Interviewer: What is the target, and where does the binder sit?

Designer: It is a STAS/SEC14 domain-containing protein from Reichenbachiellaceae, possibly one domain of the full protein. The site is a largely hydrophobic surface of helices and strands, bordered by loops. All the structures and binding outcomes here are computed, and none is measured.

Interviewer: The target sequence is: MSISQITHQGKRIIFVDYSQCKNKKEMIDVVSQVADYLLALPDPHLLLLFDYTNAHGSTEFMNAAKAAREKILQSKTTKSAALGITGIKKILLNGYNAVSGEAKMKPFDNKEAALAYLLSAE

The starting design, a 69-residue helical minibinder, is: SIEKEVAKLIKKALGDDEKALKVAKEIIKKLRKYFSKKKNYTKEDDEEIEESAQFIFGILFLLGLFAKN

Folding the sequences together gives this model.
């Protein structure tokens, strides 16, 4: 299941697993489901963990992600951690973060570090 | 080239204001270092950069990093 919940130290964390997506279409399907899933939750602030191992990019994914965000930000705020960001993807993310001064999505090498970050006051 | 490919992708994703240009410059700098170990820069490298950018900016859009737009 691409979207699930983890209870970690009494906190709800939403896990979105893109690593099982086999193609660009499945990436688009998952991101389209994420908005409705998150909006149905009562929490006004969401703790999100993403696994992007071997994830697929496309213009269609980028457009679908923009649409999903517009829905979510009407009522929610988020804190996010990412697994599986390596190579060129990591360079792009780090380059953006270095200029923006805000790391909206922070990459981690392991799940336990990501979970600890999500529960931290940062 | 790295410069040409990044400039195209950043303009499409972030526009061409001062912040977007600074992002492009920083990314070009890091990619030059990454590819400095490689003998030949090829069309496949351009495609990998494009796919990776579409993915990264897609998830940044999802997370609201471009919300002011």
């Amino acid at each position: 299941m691409s979207i699930s919940q983890i209870t970690h130290q009494g906190k709800r964390i939403i896990f979105v697993d893109y690593s099982q997506c086999k193609n660009k279409k499945e990436m688009i399907d998952v991101v389209s489901q994420v908005a409705d899933y998150l909006l149905a939750l009562p929490d006004p602030h969401l703790l999100l963990l993403f696994d992007y191992t071997n994830a697929h990019g496309s213009t269609e994914f980028m457009n679908a992600a923009k649409a999903a965000r517009e829905k979510i930000l009407q009522s929610k705020t988020t804190k996010s951690a990412a697994l599986g960001i390596t190579g060129i993807k990591k360079i792009l993310l780090n380059g953006y973060n270095a200029v923006s001064g805000e790391a909206k999505m922070k990459p981690f090498d392991n799940k336990e570090a990501a979970l600890a970050y999500l529960l931290s006051a940062e | 080239s790295i410069e040409k490919e990044v400039a195209k992708l950043i303009k499409k994703a972030l526009g061409d204001d001062e912040k977007a240009l600074k992002v492009a410059k920083e990314i070009i700098k890091k990619l030059r270092k990454y590819f400095s170990k490689k003998k030949n820069y090829t069309k496949e490298d351009d495609e990998e950069i494009e796919e990776s950018a579409q993915f990264i900016f897609g998830i940044l859009f999802l997370l609201g990093l471009f919300a002011k737009n």

The opening round brings Q54Y and A67L. What happens?

Designer: The ranking is about the same, so the starting design stays. In the binder's third helix, tyrosine trades glutamine's hydrogen bond to target T59 for packing against T59 and M62, possibly an even exchange. Loop position 67 only grazes the target with either side chain.

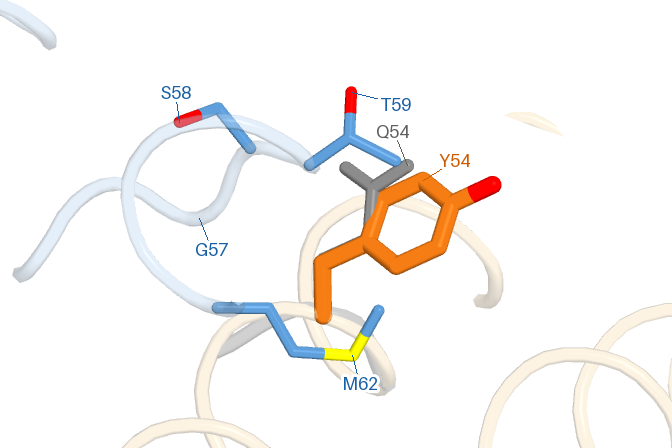
Q54Y beside target G57, S58, T59 and M62, with the old side chain gray, the new one orange and target residues blue. In every panel, a dashed line is a polar contact in that particular model; the description keeps to bonds found in a majority of the models.

Interviewer: What about G58Y, F61Y, L62N and A67Q?

Designer: Predicted binding is far weaker, and no reliable complex emerges. Binder G58 lies close to target F61, M62 and A65, where tyrosine may not fit, and asparagine replaces a leucine that rested on target V31. Crowding and added polarity are both plausible causes.

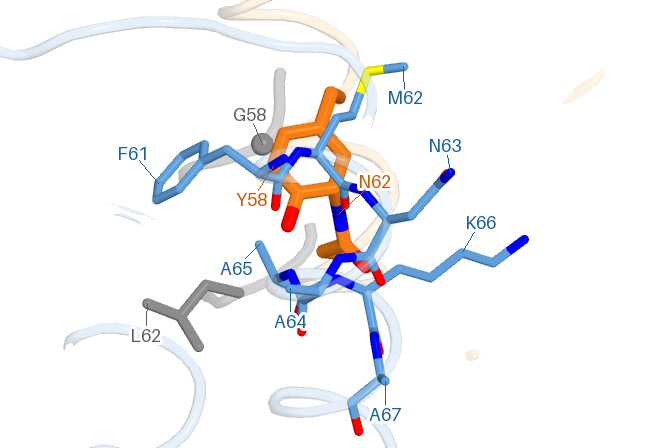
L62N and G58Y laid onto the earlier design's pose, near target F61, M62, A65 and K66.

Interviewer: And L31A, S52T, F55V and L62K?

Designer: This variant ranks far lower, again without a dependable placement. Valine may be too short to replace binder F55 among target Y52, A55 and F61, while lysine brings charge to the hydrophobic contact at binder position 62. No mutation can be singled out.

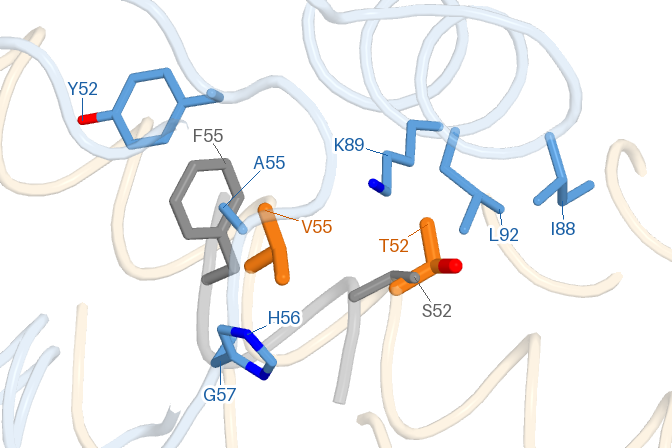
F55V and S52T with target Y52, A55, I88 and K89.

Interviewer: How do E51D, I56F and A67L fare?

Designer: The calculation disfavors them. Binder D51 forms a salt bridge with target K24 but gives up the hydrogen bond to the G57 backbone. The bulkier binder F56 reaches target Y96 and leaves K89. Packing on target I88 and I91 also thins, so the ring may be displacing the binder.

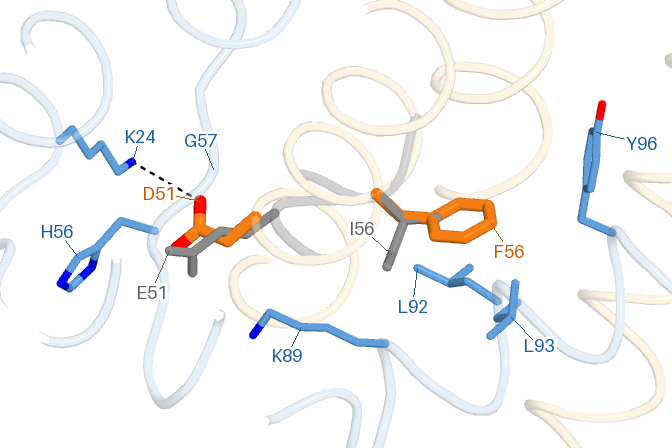
I56F and E51D with target K24, G57, K89, L92, L93 and Y96.

Interviewer: What comes of S52L, Q54Y, L62F and A67E?

Designer: Predicted binding is essentially unchanged. Binder F62 extends to target V34, F50, A68 and I72, and binder E67 pairs with target R69. However, the binder's second helix loses contacts with target Y96 and V99, which may cancel those gains.

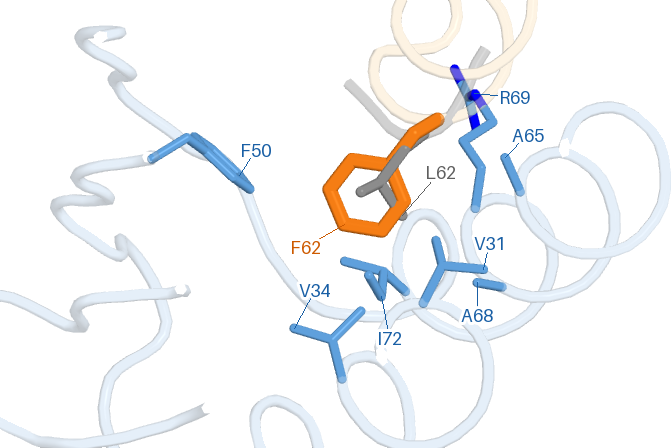
L62F among target V31, V34, F50, A68 and I72.

Interviewer: And E26V, F35I and I56L?

Designer: They rank about level with the start, which remains the best design so far. Binder L56 keeps the hydrophobic contact with target L92 and L93. Binder V26 lets go of target A98, and position 35 leaves target I88, with little apparent net cost.

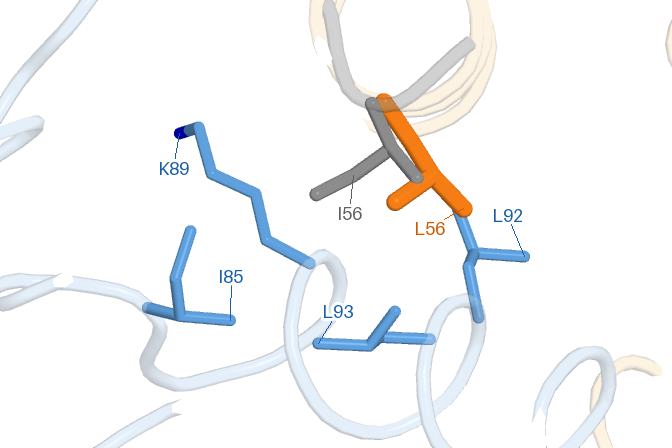
I56L beside target K89, L92 and L93.

Interviewer: The next round pairs F55L with L60A. What is the result?

Designer: Predicted binding is stronger, making this the best design so far. Binder L55 still nestles against target Y52, A55, F61 and K89, while binder A60 keeps target Y96 and releases L93. The binder's first helix now meets target I91, L92 and G95 as its second helix loses contacts. The smaller side chains may let the binder settle differently.

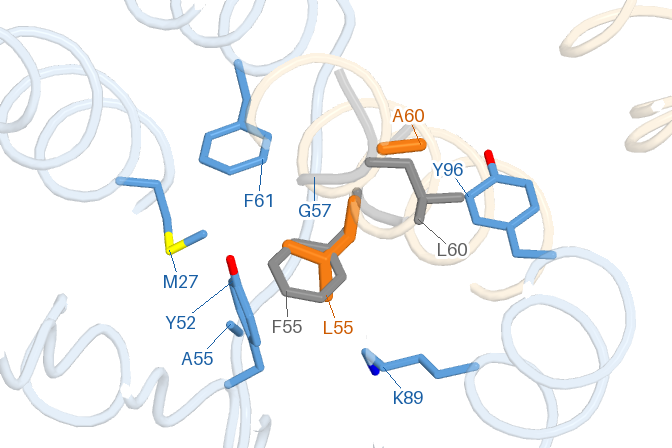
F55L and L60A with target Y52, A55, F61, K89 and Y96.

Interviewer: From there, what do E3V and L14R do?

Designer: The design ranks lower, so neither is kept. In the first helix, valine still touches target I91 and N94 but cannot make glutamate's hydrogen bond to N94. Binder R14, in a loop, only brushes target V99 and seems to offer nothing in return.

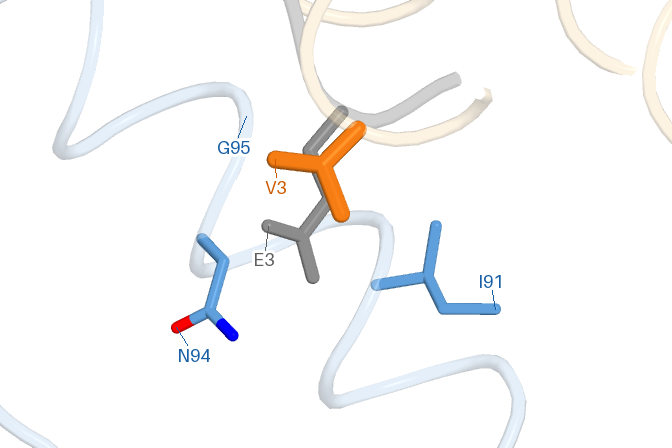
E3V beside target I91, N94 and G95.

Interviewer: What about E3V with I10F and Q54L?

Designer: The calculation favors this set, and all three carry forward. Binder F10 lies against target G95 and Y96; glycine leaves the backbone exposed, which can suit a flat ring. Binder L54 loses the hydrogen bond to target T59 but keeps G57, S58 and M62. Since E3V also appears in a disfavored pair, the other two are likelier contributors, though neither is isolated.

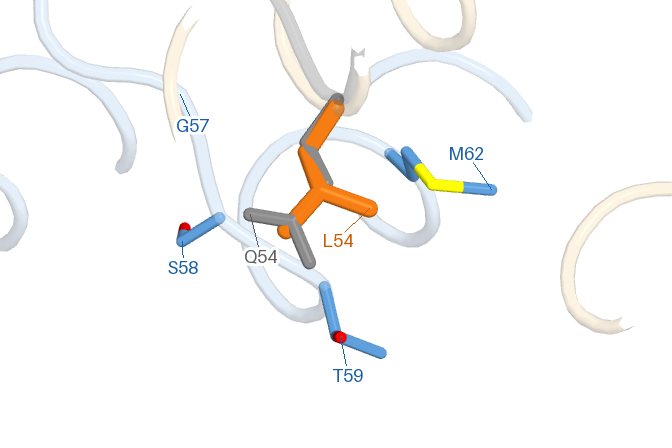
Q54L beside target G57, S58, T59 and M62.

Interviewer: Then come L14R, D16N, E51S and A67L. How do they rank?

Designer: Higher, and this becomes the best design so far. Binder S51 surrenders the salt bridge to target K24 but adds hydrogen bonds to H56 and the G57 backbone, suggesting that a short hydroxyl suits this loop. Binder R14 now hydrogen-bonds to the backbone of target V99, and binder L67 leans on target R69. Binder N16 makes no lasting contact.

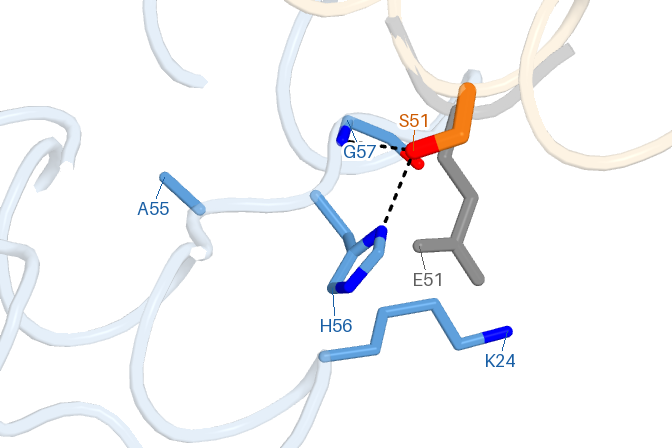
E51S with target K24, A55, H56 and G57.

Interviewer: What follows from V3E, F10I, A24L and S51D?

Designer: Much weaker predicted binding. Aspartate exchanges serine's hydrogen bonds with the target loop for a salt bridge to target K24, and isoleucine removes the ring over target G95. Those losses may outweigh the new contact between binder L24 and target M62. Binder E3 also fails to recover its bond to target N94.

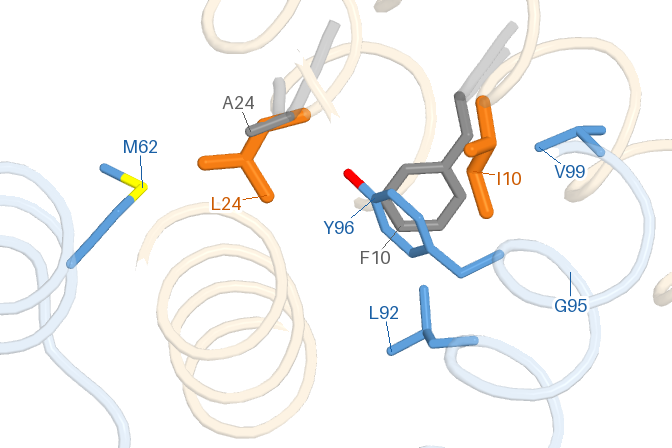
F10I and A24L with target M62, G95, Y96 and V99.

Interviewer: And L62F with L63Y?

Designer: That pair is disfavored by the calculation. Binder F62 gains target V34 and I72 but leaves F50. Binder Y63 hydrogen-bonds to target S80 but loses Y96 and A103. The salt bridge from binder D17 to target R69 disappears too, so the two rings may fit less comfortably than the leucines.

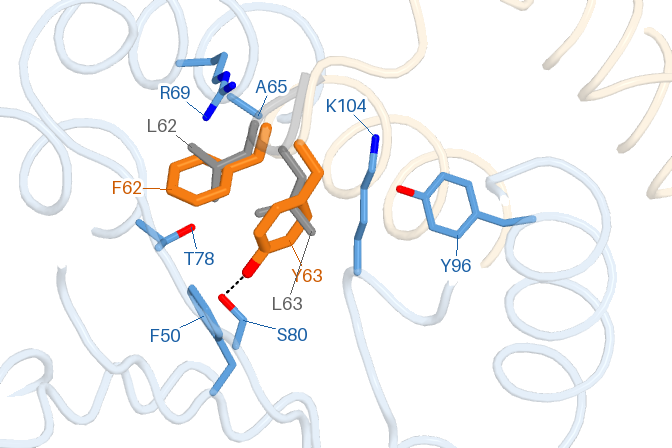
L63Y and L62F near target F50, R69, S80 and Y96.

Interviewer: How about V6M and G58V?

Designer: They rank far below the best design so far. Methionine keeps the contact with target L92, while binder V58 presses on target F61 and M62, which glycine scarcely touched. Contacts with target I91 and R69 are lost elsewhere. As with tyrosine earlier, a side chain here may push the helices apart, although neither mutation occurs alone.

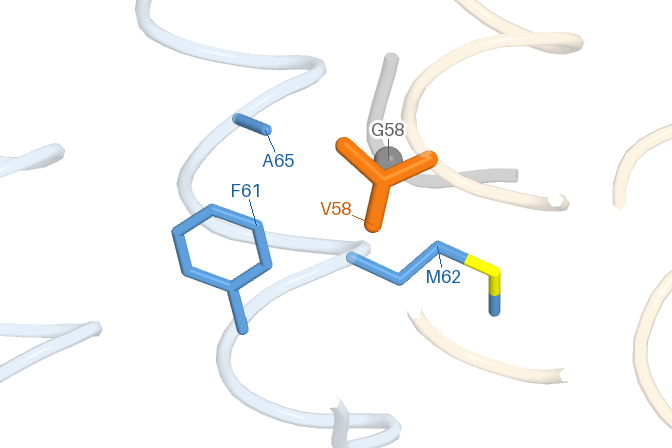
G58V facing target F61, M62 and A65.

Interviewer: What does the round with F10V, S51K and L65V give?

Designer: The calculation strongly disfavors it. Binder V10 no longer covers target G95. Binder K51 keeps the backbone-to-backbone bond with target G57 but lacks serine's other hydrogen bonds, and binder V65 hardly reaches target Y96. Each loss could contribute.

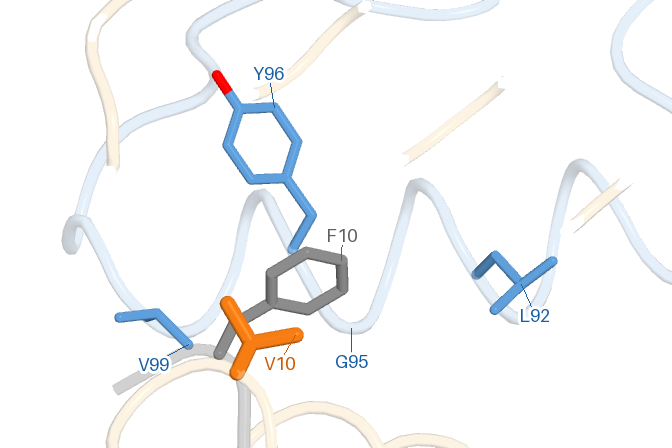
F10V near target L92, G95, Y96 and V99.

Interviewer: And I56M with F66D?

Designer: Predicted binding is weaker. Methionine touches target L92 and L93 just as isoleucine does, and aspartate loses only a glancing contact with target R69, so the direct contacts explain little. Elsewhere, binder L62 slips from target F50 and A68 toward V31 and A65.

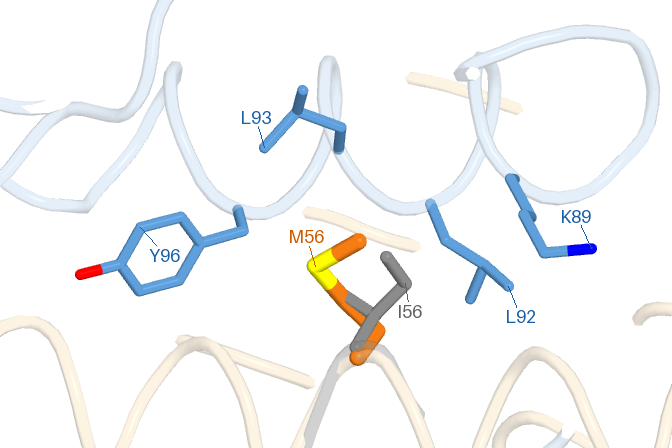
I56M with target K89, L92, L93 and Y96.

Interviewer: What about L31F and S52N?

Designer: The variant ranks much lower. Binder F31 adds target I88 and I91 to its L92 contact, and binder N52 gains a hydrogen bond to target K89. Yet binder E48 loses its salt bridge to that lysine, and binder F35 and I49 lose packing. The new side chains may be competing with their neighbors.

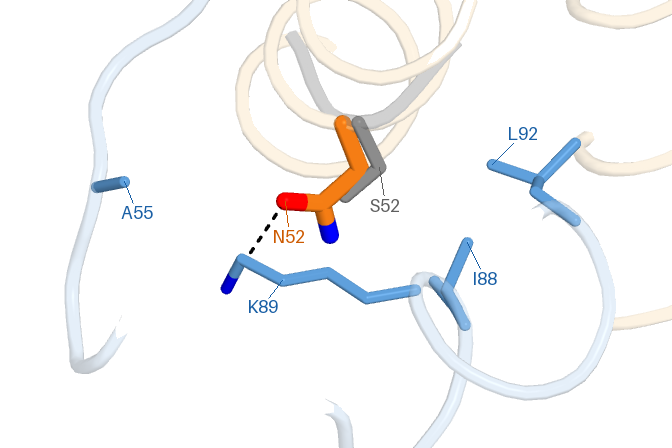
S52N beside target A55, I88, K89 and L92.

Interviewer: Which design is best overall?

Designer: The one combining F55L and L60A, then E3V, I10F and Q54L, then L14R, D16N, E51S and A67L. It ranks far above the start, with a confidently predicted interface.

Its sequence is: SIVKEVAKLFKKARGNDEKALKVAKEIIKKLRKYFSKKKNYTKEDDEEIESSALLIFGIAFLLGLFLKN

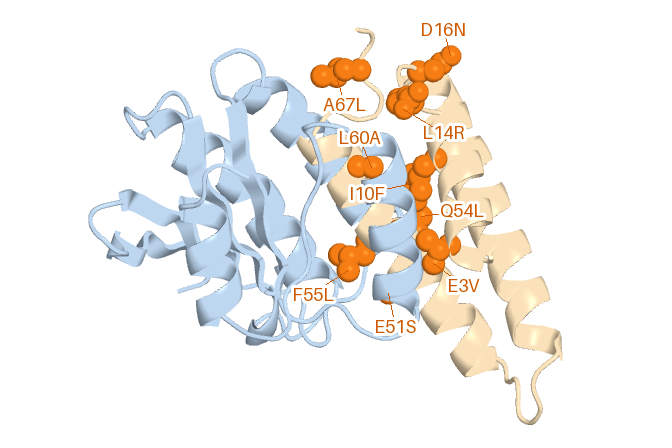
The whole final complex, with the target pale blue, the binder pale orange and side chains that differ from the start as orange spheres.

Interviewer: So what does this target want from a binder?

Designer: The predictions favor a mostly hydrophobic third helix with moderately sized side chains. Binder L55 and I59 meet target Y52, binder I56 meets target L92 and L93, and the binder's F61 ring covers target M62 and A65. Binder leucines 62 and 63 reach target F50 and M105, respectively, while positions 58 and 60 stay small. Around that core, they favor a ring at binder position 10 over target G95, serine at 51 for the target's H56 and G57, and binder salt bridges from E48 to target K89 and from D17 to target R69.

They disfavor designs with bulk at binder position 58, asparagine or lysine at 62, aspartate or lysine at 51, or phenylalanine or methionine at 56. Because the mutations come in groups, these preferences are inferences. A new contact is best weighed against whatever it displaces across the interface.